Substitutions in an antibody Fv against ribosomal protein bL27

The site on the large ribosomal subunit protein bL27, from unclassified Candidatus Dependentiae, mixes two kinds of chemistry. Phenylalanine and isoleucine side chains offer nonpolar surface, but they lie among lysines, arginines and glycine-containing loops. A binder has to cover the nonpolar patches while accommodating the charges and backbone groups around them.

Target sequence: MATSKSGGSTSNGRDSIGKRLGCKRFDNQFVNCGEILVRQRGTKVNPGNNVKRGKDDTLFAIKPGFVKYYSGFKGRKFVKILEKLEA

Starting Fv: VH: QVQLVQSGAEVRKPGASVTVSCKTSGYISEAVTIVWVRQAPGQGLEWMGVILLQYGSTYFAQKFKGRVTLTRDTSTSTVFMELSSLRSDDTAIYYCARNRDPREDPDTVGTLFFWGQGTLVTVSS VL: DIVMTQSPLSLPVTPGEAASISCRSSQSLLRSDGINKLDWYLQKPGQSPQLLIYLASNRATGVPHRFSGSGSGTEFTLKISRVEAEDVGVYYCMQSIELSTFGQGTKVEIK

Predicted starting complex, target first:
């Protein structure tokens, strides 16, 4: 499921700086390791399997694979990396 | 300033293995990756694989799976590329390359801003 | 894997001429937030590759303004407005939206 549709809004005056918040990848997209999945302030999306949170709460993949957003404990939003697409 | 310094040229016989090292300087964040690219004589660039320096996870182009191993030593910021079961068509210059600090520009994680000097590996009988 | 196809593969030019190199991908390189994950590299004779243009249109530090990149999705162009002798070498596009792949290269040389 692609939860990124409701990702962070961007300021109209900051289009050029490349530090926009929000989800950077859609559900089921392939990513390489090290790829940024979500830029955020705080943990609006939580790291699942094969995802790590950096110092600025950015979520990045630590393994290559397919992006999967899901709801977990208490309805919290998560993102994980799967090695193979699920049916 | 980020620099990538590779080990020196190697000569090997078919069937052997070779290891090329790549030491990176500069700041190392959680999302620093080292990519290996090779170039056979007179040929184009060929992406081989990537290692996430801090965590050690790896991924390889299908052509190289099973023959390439990437490892790292985080204390020295050095990665090692081992290519096994060498064939004559593995003769090439092997480059390491790296991204820049993702905190400055996270959209460029896969972009190869910094390149090593290259290491010639010659496989001959 | 995403196949990157460059044209032309060989581009002889006269100094002062404009040059244009095309790169086509087998799949869209447009990320969900509107960023094209396409970079251009130059390998001058006897040197390691160097980054020229990243994310389709951004010049890397120190790259002269005569180099510009454009395009989106599956078609991208690198232009050199006035080729200089130092611009000779092989130009490669590379996608990084997935497992990265290079185009075949375009050799630019002075005729």
């Amino acid at each position: 499921m692609a939860t990124s549709k409701s990702g962070g809004s961007t300021s109209n005056g900051r289009d050029s700086i490349g530090k926009r918040l929000g989800c950077k990848r859609f559900d089921n997209q392939f990513v390489n390791c090290g790829e940024i999945l979500v830029r955020q302030r705080g943990t609006k999306v939580n790291p699942g399997n094969n995802v790590k949170r950096g110092k600025d709460d950015t979520l990045f993949a630590i393994k290559p694979g397919f992006v999967k957003y899901y709801s977990g404990f208490k309805g919290r939003k998560f993102v994980k990396i799967l090695e193979k697409l699920e049916a | 300033q980020v620099q990538l310094v590779q080990s020196g040229a190697e000569v090997r016989k078919p069937g052997a293995s070779v290891t090329v090292s790549c030491k990176t300087s500069g700041y190392i964040s959680e999302a620093v990756t080292i990519v290996w690219v090779r170039q056979a004589p007179g040929q184009g660039l060929e992406w081989m694989g990537v290692i996430l320096l801090q965590y050690g996870s790896t991924y390889f182009a299908q052509k190289f799976k099973g023959r390439v191993t990437l490892t790292r030593d985080t204390s020295t910021s050095t990665v090692f590329m081992e290519l096994s079961s060498l064939r004559s068509d593995d003769t090439a210059i092997y480059y390491c390359a790296r991204n820049r600090d993702p905190r400055e520009d996270p959209d460029t994680v896969g972009t190869l801003f910094f390149w090593g000097q290259g290491t010639l590996v010659t496989v001959s009988s | 894997d995403i196949v990157m196809t460059q044209s032309p593969l060989s581009l002889p030019v006269t100094p002062g001429e404009a040059a244009s190199i095309s790169c086509r991908s087998s799949q869209s390189l447009l990320r969900s937030d509107g960023i094209n994950k396409l970079d251009w590299y130059l390998q001058k004779p006897g040197q390691s590759p160097q980054l020229l243009i990243y994310l389709a249109s951004n010049r890397a530090t120190g790259v002269p303004h005569r180099f510009s990149g454009s395009g989106s999705g599956t078609e991208f162009t690198l232009k050199i407005s006035r080729v200089e002798a130092e611009d000779v070498g092989v130009y490669y596009c590379m996608q990084s939206i997935e497992l990265s792949t290079f185009g075949q290269g375009t050799k630019v040389e002075i005729k």

All structures and outcomes here are a model's predictions, and none is a laboratory measurement. Residues are numbered sequentially along each chain, with binder residues marked heavy or light. Each step is compared with the parent sequence, the best design up to that point.

Step 1. Heavy Pro106Arg is combined with light Leu99Trp. The proline, in CDR-H3, rests against target Ile36 and Arg39, while the leucine grazes target Phe30 and Asn32. Predicted affinity is lower than that of the parent sequence, which is retained. The variant has no reliable pose from which to read contacts. An arginine beside target Arg39 could be repelled, but the bulky tryptophan may also be responsible.

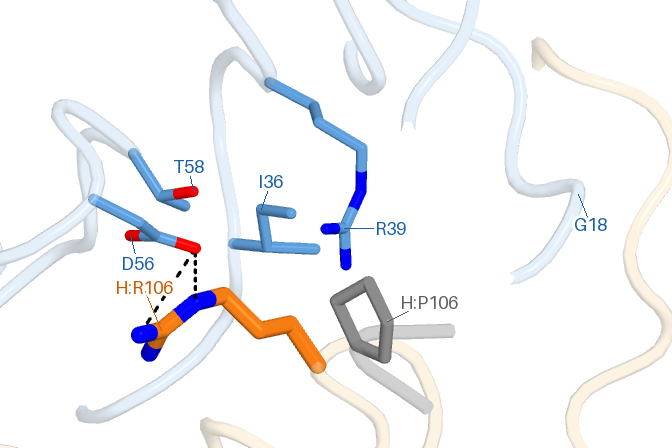
Heavy Pro106Arg near target Ile36 and Arg39, with the old side chain gray, the new one orange and target residues blue. Here and below, any dashes link polar atoms that lie close in one sampled model; the text follows the consensus of the predictions, so the two can differ.

Step 2. CDR-L1 receives light Arg31Glu and Ser32Thr. The arginine lies against the like-charged target Arg25, and the serine touches target Phe26 and hydrogen-bonds to the backbone of target Lys24. The variant is predicted to bind about as well as the parent sequence and is not kept. Light Glu31 forms a salt bridge with target Arg25 but approaches target Glu35, and light Thr32 lacks the hydrogen bond. Gains and losses may cancel.

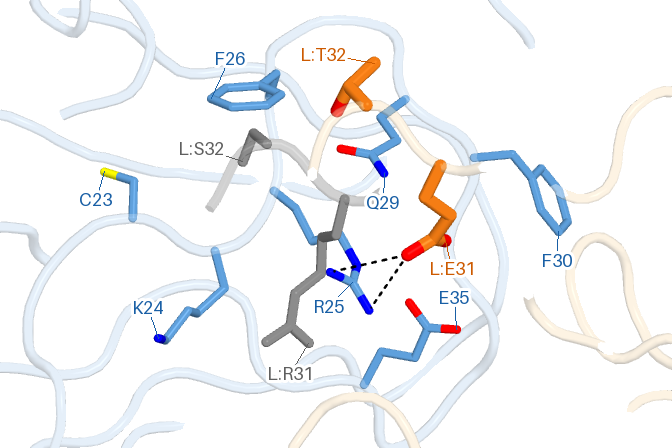
Light Arg31Glu and Ser32Thr with target Lys24, Arg25, Phe26 and Glu35.

Step 3. Heavy Arg103Tyr replaces a CDR-H3 arginine that sits close to the positive charge of target Lys55. Predicted affinity improves, and the variant becomes the parent sequence. In a shifted pose, the tyrosine lies against target Lys55 and Thr58 and hydrogen-bonds to the backbone of that lysine. The gain probably comes from exchanging a repulsive charge for a neutral ring that can both pack and hydrogen-bond.

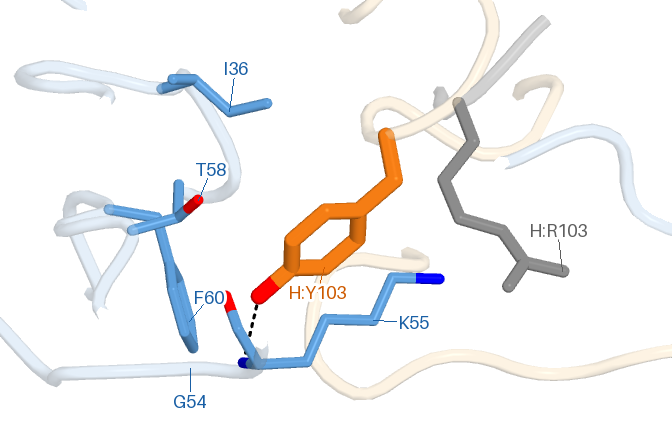
Heavy Arg103Tyr near target Lys55, Thr58 and Phe60, with the old binder laid onto the new pose.

Step 4. Heavy Tyr103Val is paired with light Leu55Arg. The tyrosine engages target Lys55 and Thr58, and the CDR-L2 leucine only brushes target Arg14. The change appears to hurt predicted binding and is discarded. The pose moves, and neither new residue holds a stable contact with the target. Valine is probably too short to stand in for the ring, although a new positive charge near target Arg14 may contribute.

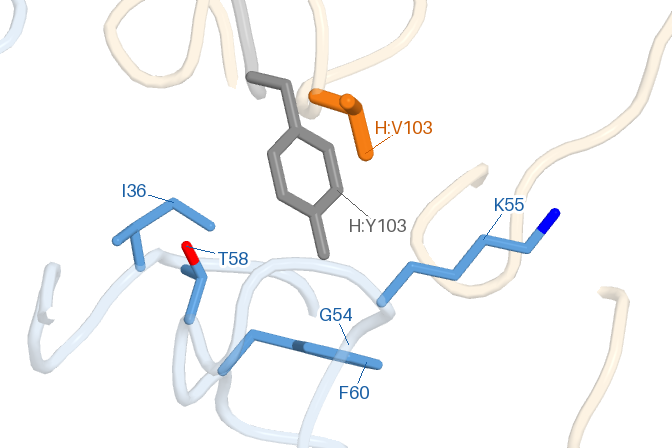
Heavy Tyr103Val with target Lys55, Thr58 and Phe60.

Step 5. The substitutions are heavy Tyr55Trp and Val109Thr. The CDR-H2 tyrosine contacts target Lys52 and Phe60, and the CDR-H3 valine covers target Gly34 and Glu35. The variant is predicted to outperform the parent sequence, and both substitutions are carried forward. The tryptophan also reaches target Ile62, while the threonine keeps the valine's contacts. As the pose adjusts, heavy Tyr103 meets target Phe60 and heavy Glu30 moves to target Lys55. The larger ring plausibly covers the nonpolar patch better, but this step cannot apportion the gain.

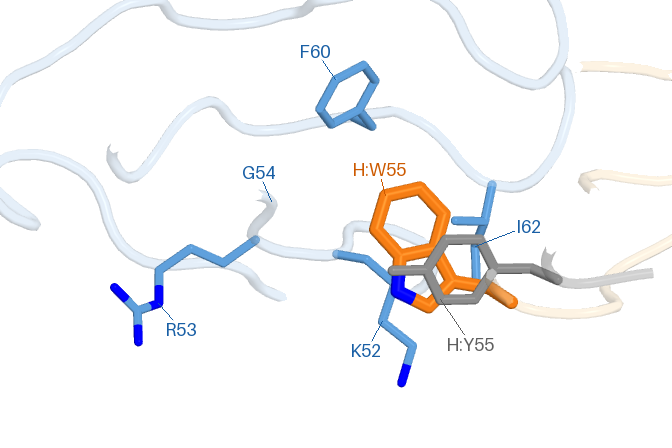
Heavy Tyr55Trp with target Lys52, Phe60 and Ile62.

Step 6. Heavy Glu30Tyr accompanies light Thr61Tyr. The CDR-H1 glutamate touches target Gly54 and Lys55 and hydrogen-bonds to the backbone of the latter, whereas the threonine has no persistent target contact. Predicted binding deteriorates, so the parent sequence stands. Heavy Tyr30 touches the same residues without the hydrogen bond, and light Tyr61 remains unengaged. Heavy Tyr103 trades its bond to target Lys55 for one to target Asp56. A ring at heavy position 30 may disturb this loop, though its effect is not isolated.

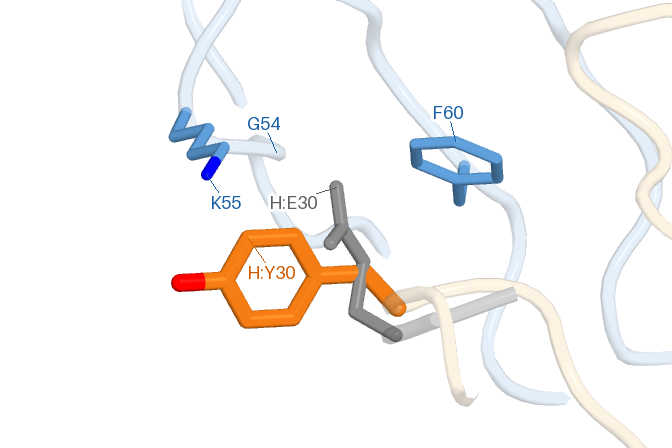
Heavy Glu30Tyr beside target Gly54, Lys55 and Phe60.

Step 7. CDR-H3 receives heavy Tyr103Met and Pro106Ile. The tyrosine contacts target Thr58 and Phe60 and hydrogen-bonds with target Arg39 and Lys55, and the proline rests on target Ile36. Predicted affinity is lower, and the pair is dropped. The methionine touches only target Arg39. The isoleucine keeps target Ile36 and adds target Gly18, Lys24 and a backbone hydrogen bond to target Arg25. These additions may not offset losing the aromatic ring or the proline's rigidity.

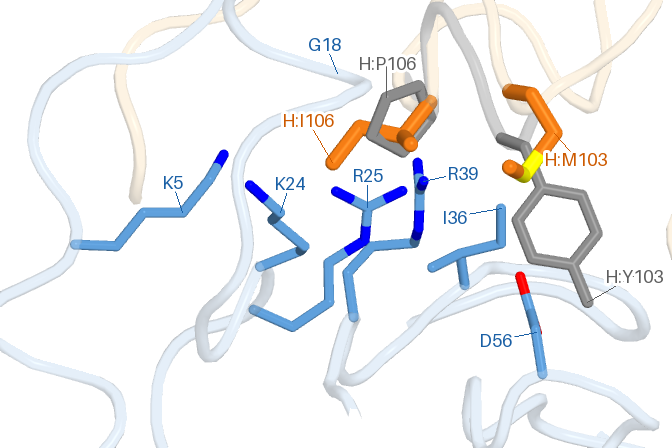
Heavy Tyr103Met and Pro106Ile near target Lys24, Arg25, Ile36 and Arg39, with the old binder laid onto the new pose.

Step 8. Heavy Tyr59Phe removes the hydroxyl from a CDR-H2 ring that lies against target Pro64. The variant is predicted to bind about equally well, and the parent sequence is kept. Phenylalanine preserves the contact, suggesting that the hydroxyl adds little. The hydrogen bond from heavy Tyr103 to target Lys55 also disappears, at no evident cost.

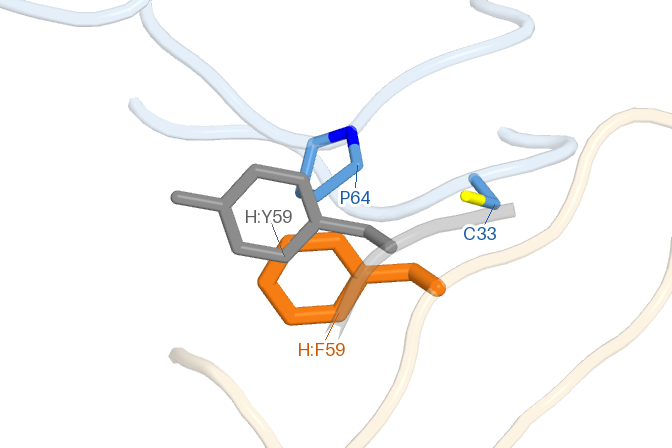
Heavy Tyr59Phe with target Cys33 and Pro64.

Step 9. Heavy Ser57Phe replaces a CDR-H2 serine that touches target Ile62 and hydrogen-bonds to its backbone. Predicted affinity is reduced, and the serine stays. The phenylalanine contacts target Lys52 and Ile62 but cannot make the serine's bond. Heavy Trp55 already covers both residues, so another ring may crowd the site while adding little.

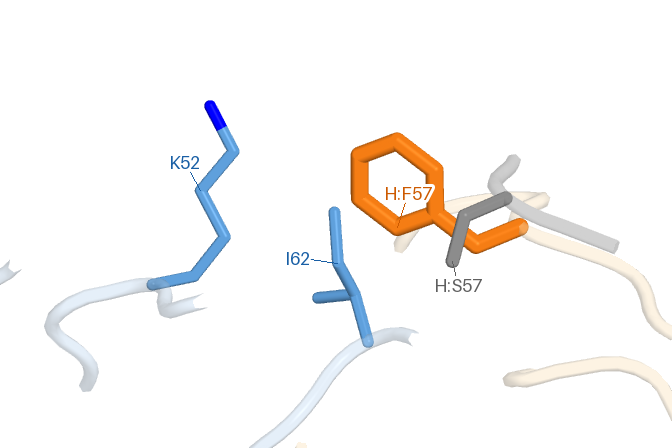
Heavy Ser57Phe with target Lys52 and Ile62.

Step 10. Heavy Thr109Ser removes a methyl group from the residue covering target Gly34 and Glu35. The change appears to weaken predicted binding and is not adopted. Serine makes only marginal contact with either residue. Since valine and threonine both fill this space, the likely cause is lost side-chain volume.

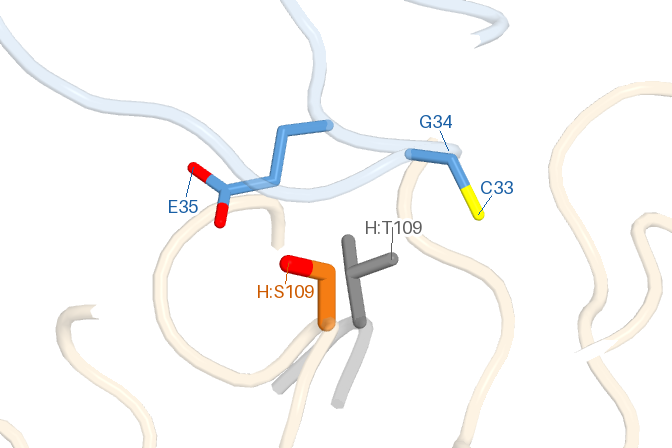
Heavy Thr109Ser with target Cys33, Gly34 and Glu35.

Step 11. Heavy Glu30Pro is combined with light Ile97Arg. The glutamate engages target Gly54 and Lys55, and the CDR-L3 isoleucine skims target Phe30 and Asn32. The variant is predicted to perform on par with the parent sequence, which remains in place. The proline makes no lasting contact, and the arginine is as peripheral as the isoleucine. The contacts of heavy Glu30 therefore seem dispensable, unless the light-chain substitution compensates.

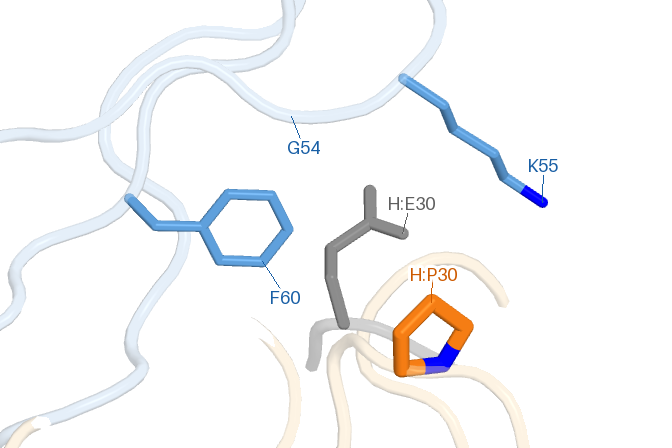
Heavy Glu30Pro near target Gly54, Lys55 and Phe60.

Step 12. Heavy Val32Ile is paired with the reversion heavy Trp55Tyr. The CDR-H1 valine has no regular target contact, and the tryptophan spans target Lys52, Phe60 and Ile62. Predicted binding deteriorates, and neither substitution is kept. The isoleucine stays off the target. The tyrosine touches the same residues as the tryptophan, but the pose shifts and heavy Glu30 leaves target Gly54 and Lys55. Ring size may affect how the whole binder seats.

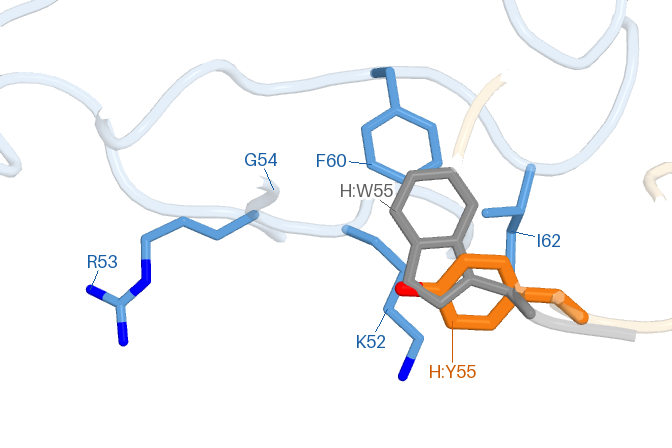
Heavy Trp55Tyr with target Lys52, Phe60 and Ile62.

Step 13. The substitutions are light Arg31Lys and Ser96Leu. The arginine lies against target Arg25, and the CDR-L3 serine makes a backbone hydrogen bond to target Asn32. Predicted affinity is higher, and this variant becomes the parent sequence. The lysine remains near target Arg25 but hydrogen-bonds to the backbone of target Phe30, while the leucine preserves the serine's bond. In the shifted pose, heavy Asp107 and light Asp33 form salt bridges with target Arg25, and heavy Ser57 loses its hydrogen bond. The new charge pairing may explain the gain, which cannot be assigned to either substitution alone.

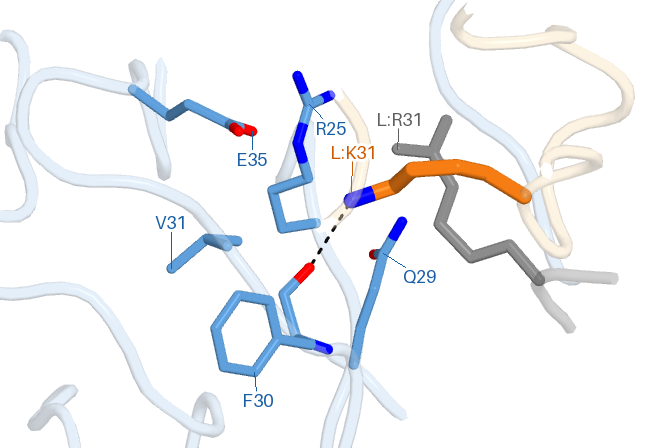
Light Arg31Lys with target Arg25, Phe30 and Glu35.

Step 14. Heavy Leu52Tyr accompanies heavy Thr109Pro. The CDR-H2 leucine nestles against target Cys33, Gly34 and Ile62, and the threonine covers target Gly34 and Glu35. The variant is predicted to bind far less well and is discarded. The tyrosine hydrogen-bonds to the backbone of target Gly34 and Ala61 but leaves target Cys33, while the proline keeps the threonine's contacts. Heavy Asp107 loses its salt bridge, and heavy Tyr103 loses target Arg39 and Thr58. Either an oversized ring or a proline-constrained backbone could displace CDR-H3 in this way.

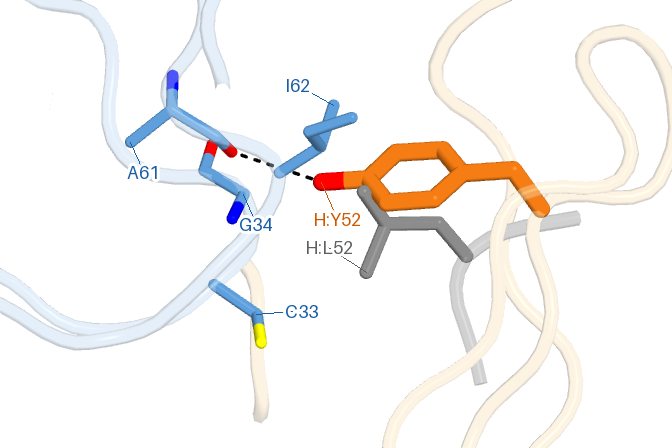
Heavy Leu52Tyr with target Cys33, Gly34, Ala61 and Ile62.

Step 15. Heavy Ser57Lys and Tyr59Arg replace the residues touching target Ile62 and Pro64, respectively. Predicted affinity is greatly reduced, and the parent sequence is retained. The model cannot place this variant with confidence. Long cationic side chains are plausibly a poor match for a nonpolar patch on a basic protein, but their separate effects are unknown.

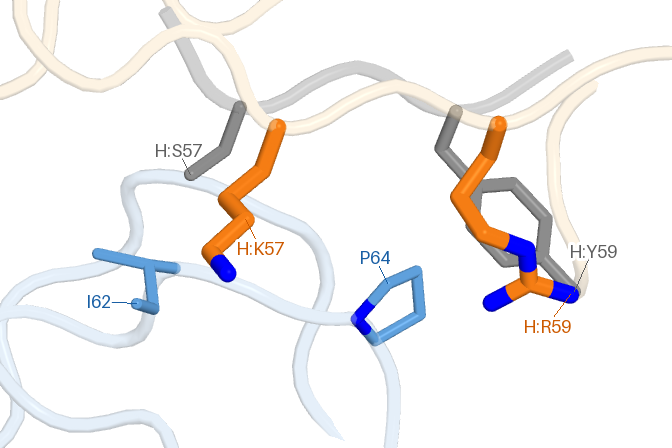
Heavy Ser57Lys and Tyr59Arg with target Ile62 and Pro64.

Step 16. Heavy Trp55Tyr is made alone, replacing the ring that spans target Lys52, Phe60 and Ile62. The change appears to hurt predicted binding severely, and the tryptophan stays. The tyrosine no longer reaches target Ile62, the pose shifts, and heavy Glu30 again leaves target Gly54 and Lys55. This step isolates the preference for tryptophan. Because tyrosine does reach the isoleucine in step 12, overall coverage and seating are a likelier explanation than any single contact.

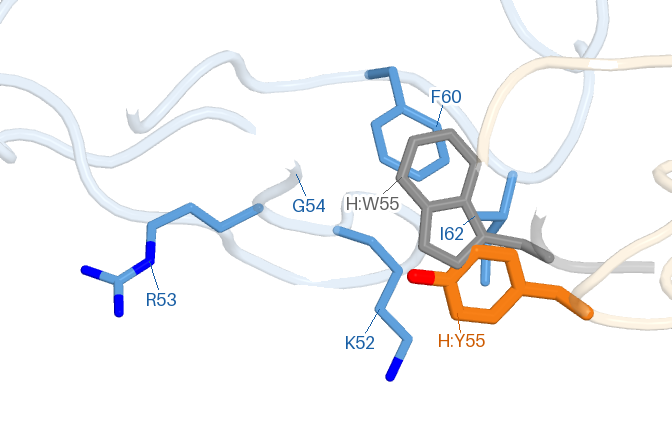
Heavy Trp55Tyr near target Lys52, Gly54, Phe60 and Ile62.

Step 17. Heavy Asp107Tyr is combined with light Asp33Lys. Both aspartates form salt bridges with target Arg25, and the heavy-chain one also hydrogen-bonds to target Ser9. The variant is predicted to perform far worse than the parent sequence and is not kept. The tyrosine merely lies against the arginine, and the lysine has no stable target contact. Loss of the acidic partners of target Arg25 is the probable cause, and a new salt bridge from light Lys37 to target Glu35 does not make up for it.

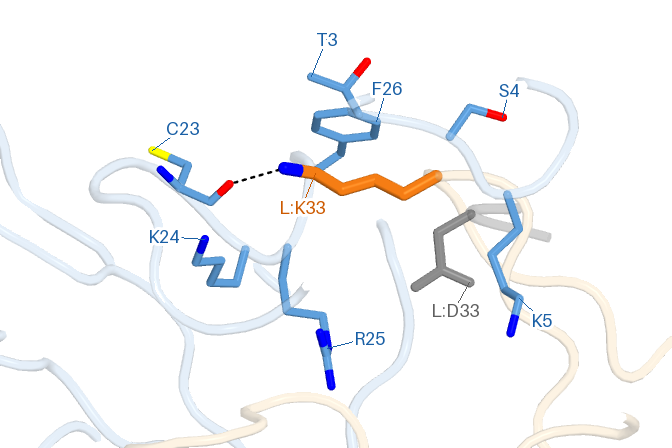
Light Asp33Lys near target Lys24, Arg25 and Phe26.

The best design overall is the variant from step 13, which carries heavy Tyr55Trp, Arg103Tyr and Val109Thr with light Arg31Lys and Ser96Leu. It is predicted to bind far better than the starting Fv, with moderate confidence in the modelled interface.

Final Fv: VH: QVQLVQSGAEVRKPGASVTVSCKTSGYISEAVTIVWVRQAPGQGLEWMGVILLQWGSTYFAQKFKGRVTLTRDTSTSTVFMELSSLRSDDTAIYYCARNRDPYEDPDTTGTLFFWGQGTLVTVSS VL: DIVMTQSPLSLPVTPGEAASISCRSSQSLLKSDGINKLDWYLQKPGQSPQLLIYLASNRATGVPHRFSGSGSGTEFTLKISRVEAEDVGVYYCMQLIELSTFGQGTKVEIK

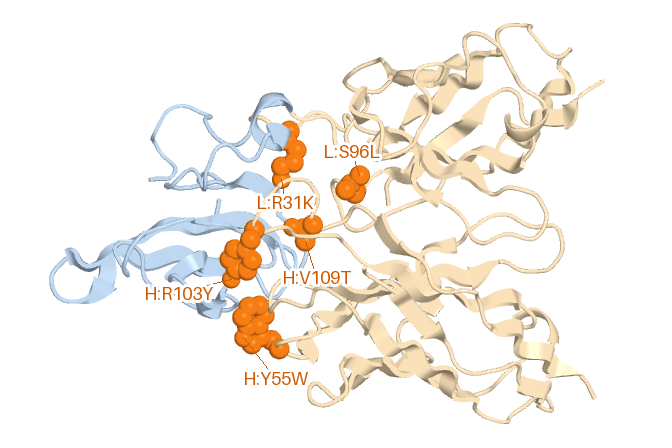
The whole final complex, with the target pale blue, the binder pale orange and side chains that differ from the start shown as orange spheres.

The predictions favor aromatic coverage around target Phe60. The clearest preferences are tryptophan at heavy position 55, across target Lys52, Phe60 and Ile62, and tyrosine at heavy position 103, against target Lys55, Thr58 and Phe60. Heavy position 109 is best served by a compact side chain larger than serine, such as threonine, over target Gly34 and Glu35. Heavy position 57 favors a small residue, and heavy position 59 accepts tyrosine or phenylalanine against target Pro64.

Evidence from paired substitutions is less specific. It supports aspartates at heavy 107 and light 33 facing target Arg25, the combination of light Lys31 and Leu96, and retention of heavy Leu52 and Pro106. The predictions argue against positive charge at heavy 103 or over the Ile62 and Pro64 patch of the target, against shrinking the rings at heavy 55 and 103, and against adding bulk at heavy 57. New contacts alone are a poor guide, since several variants gain them and still lose predicted affinity.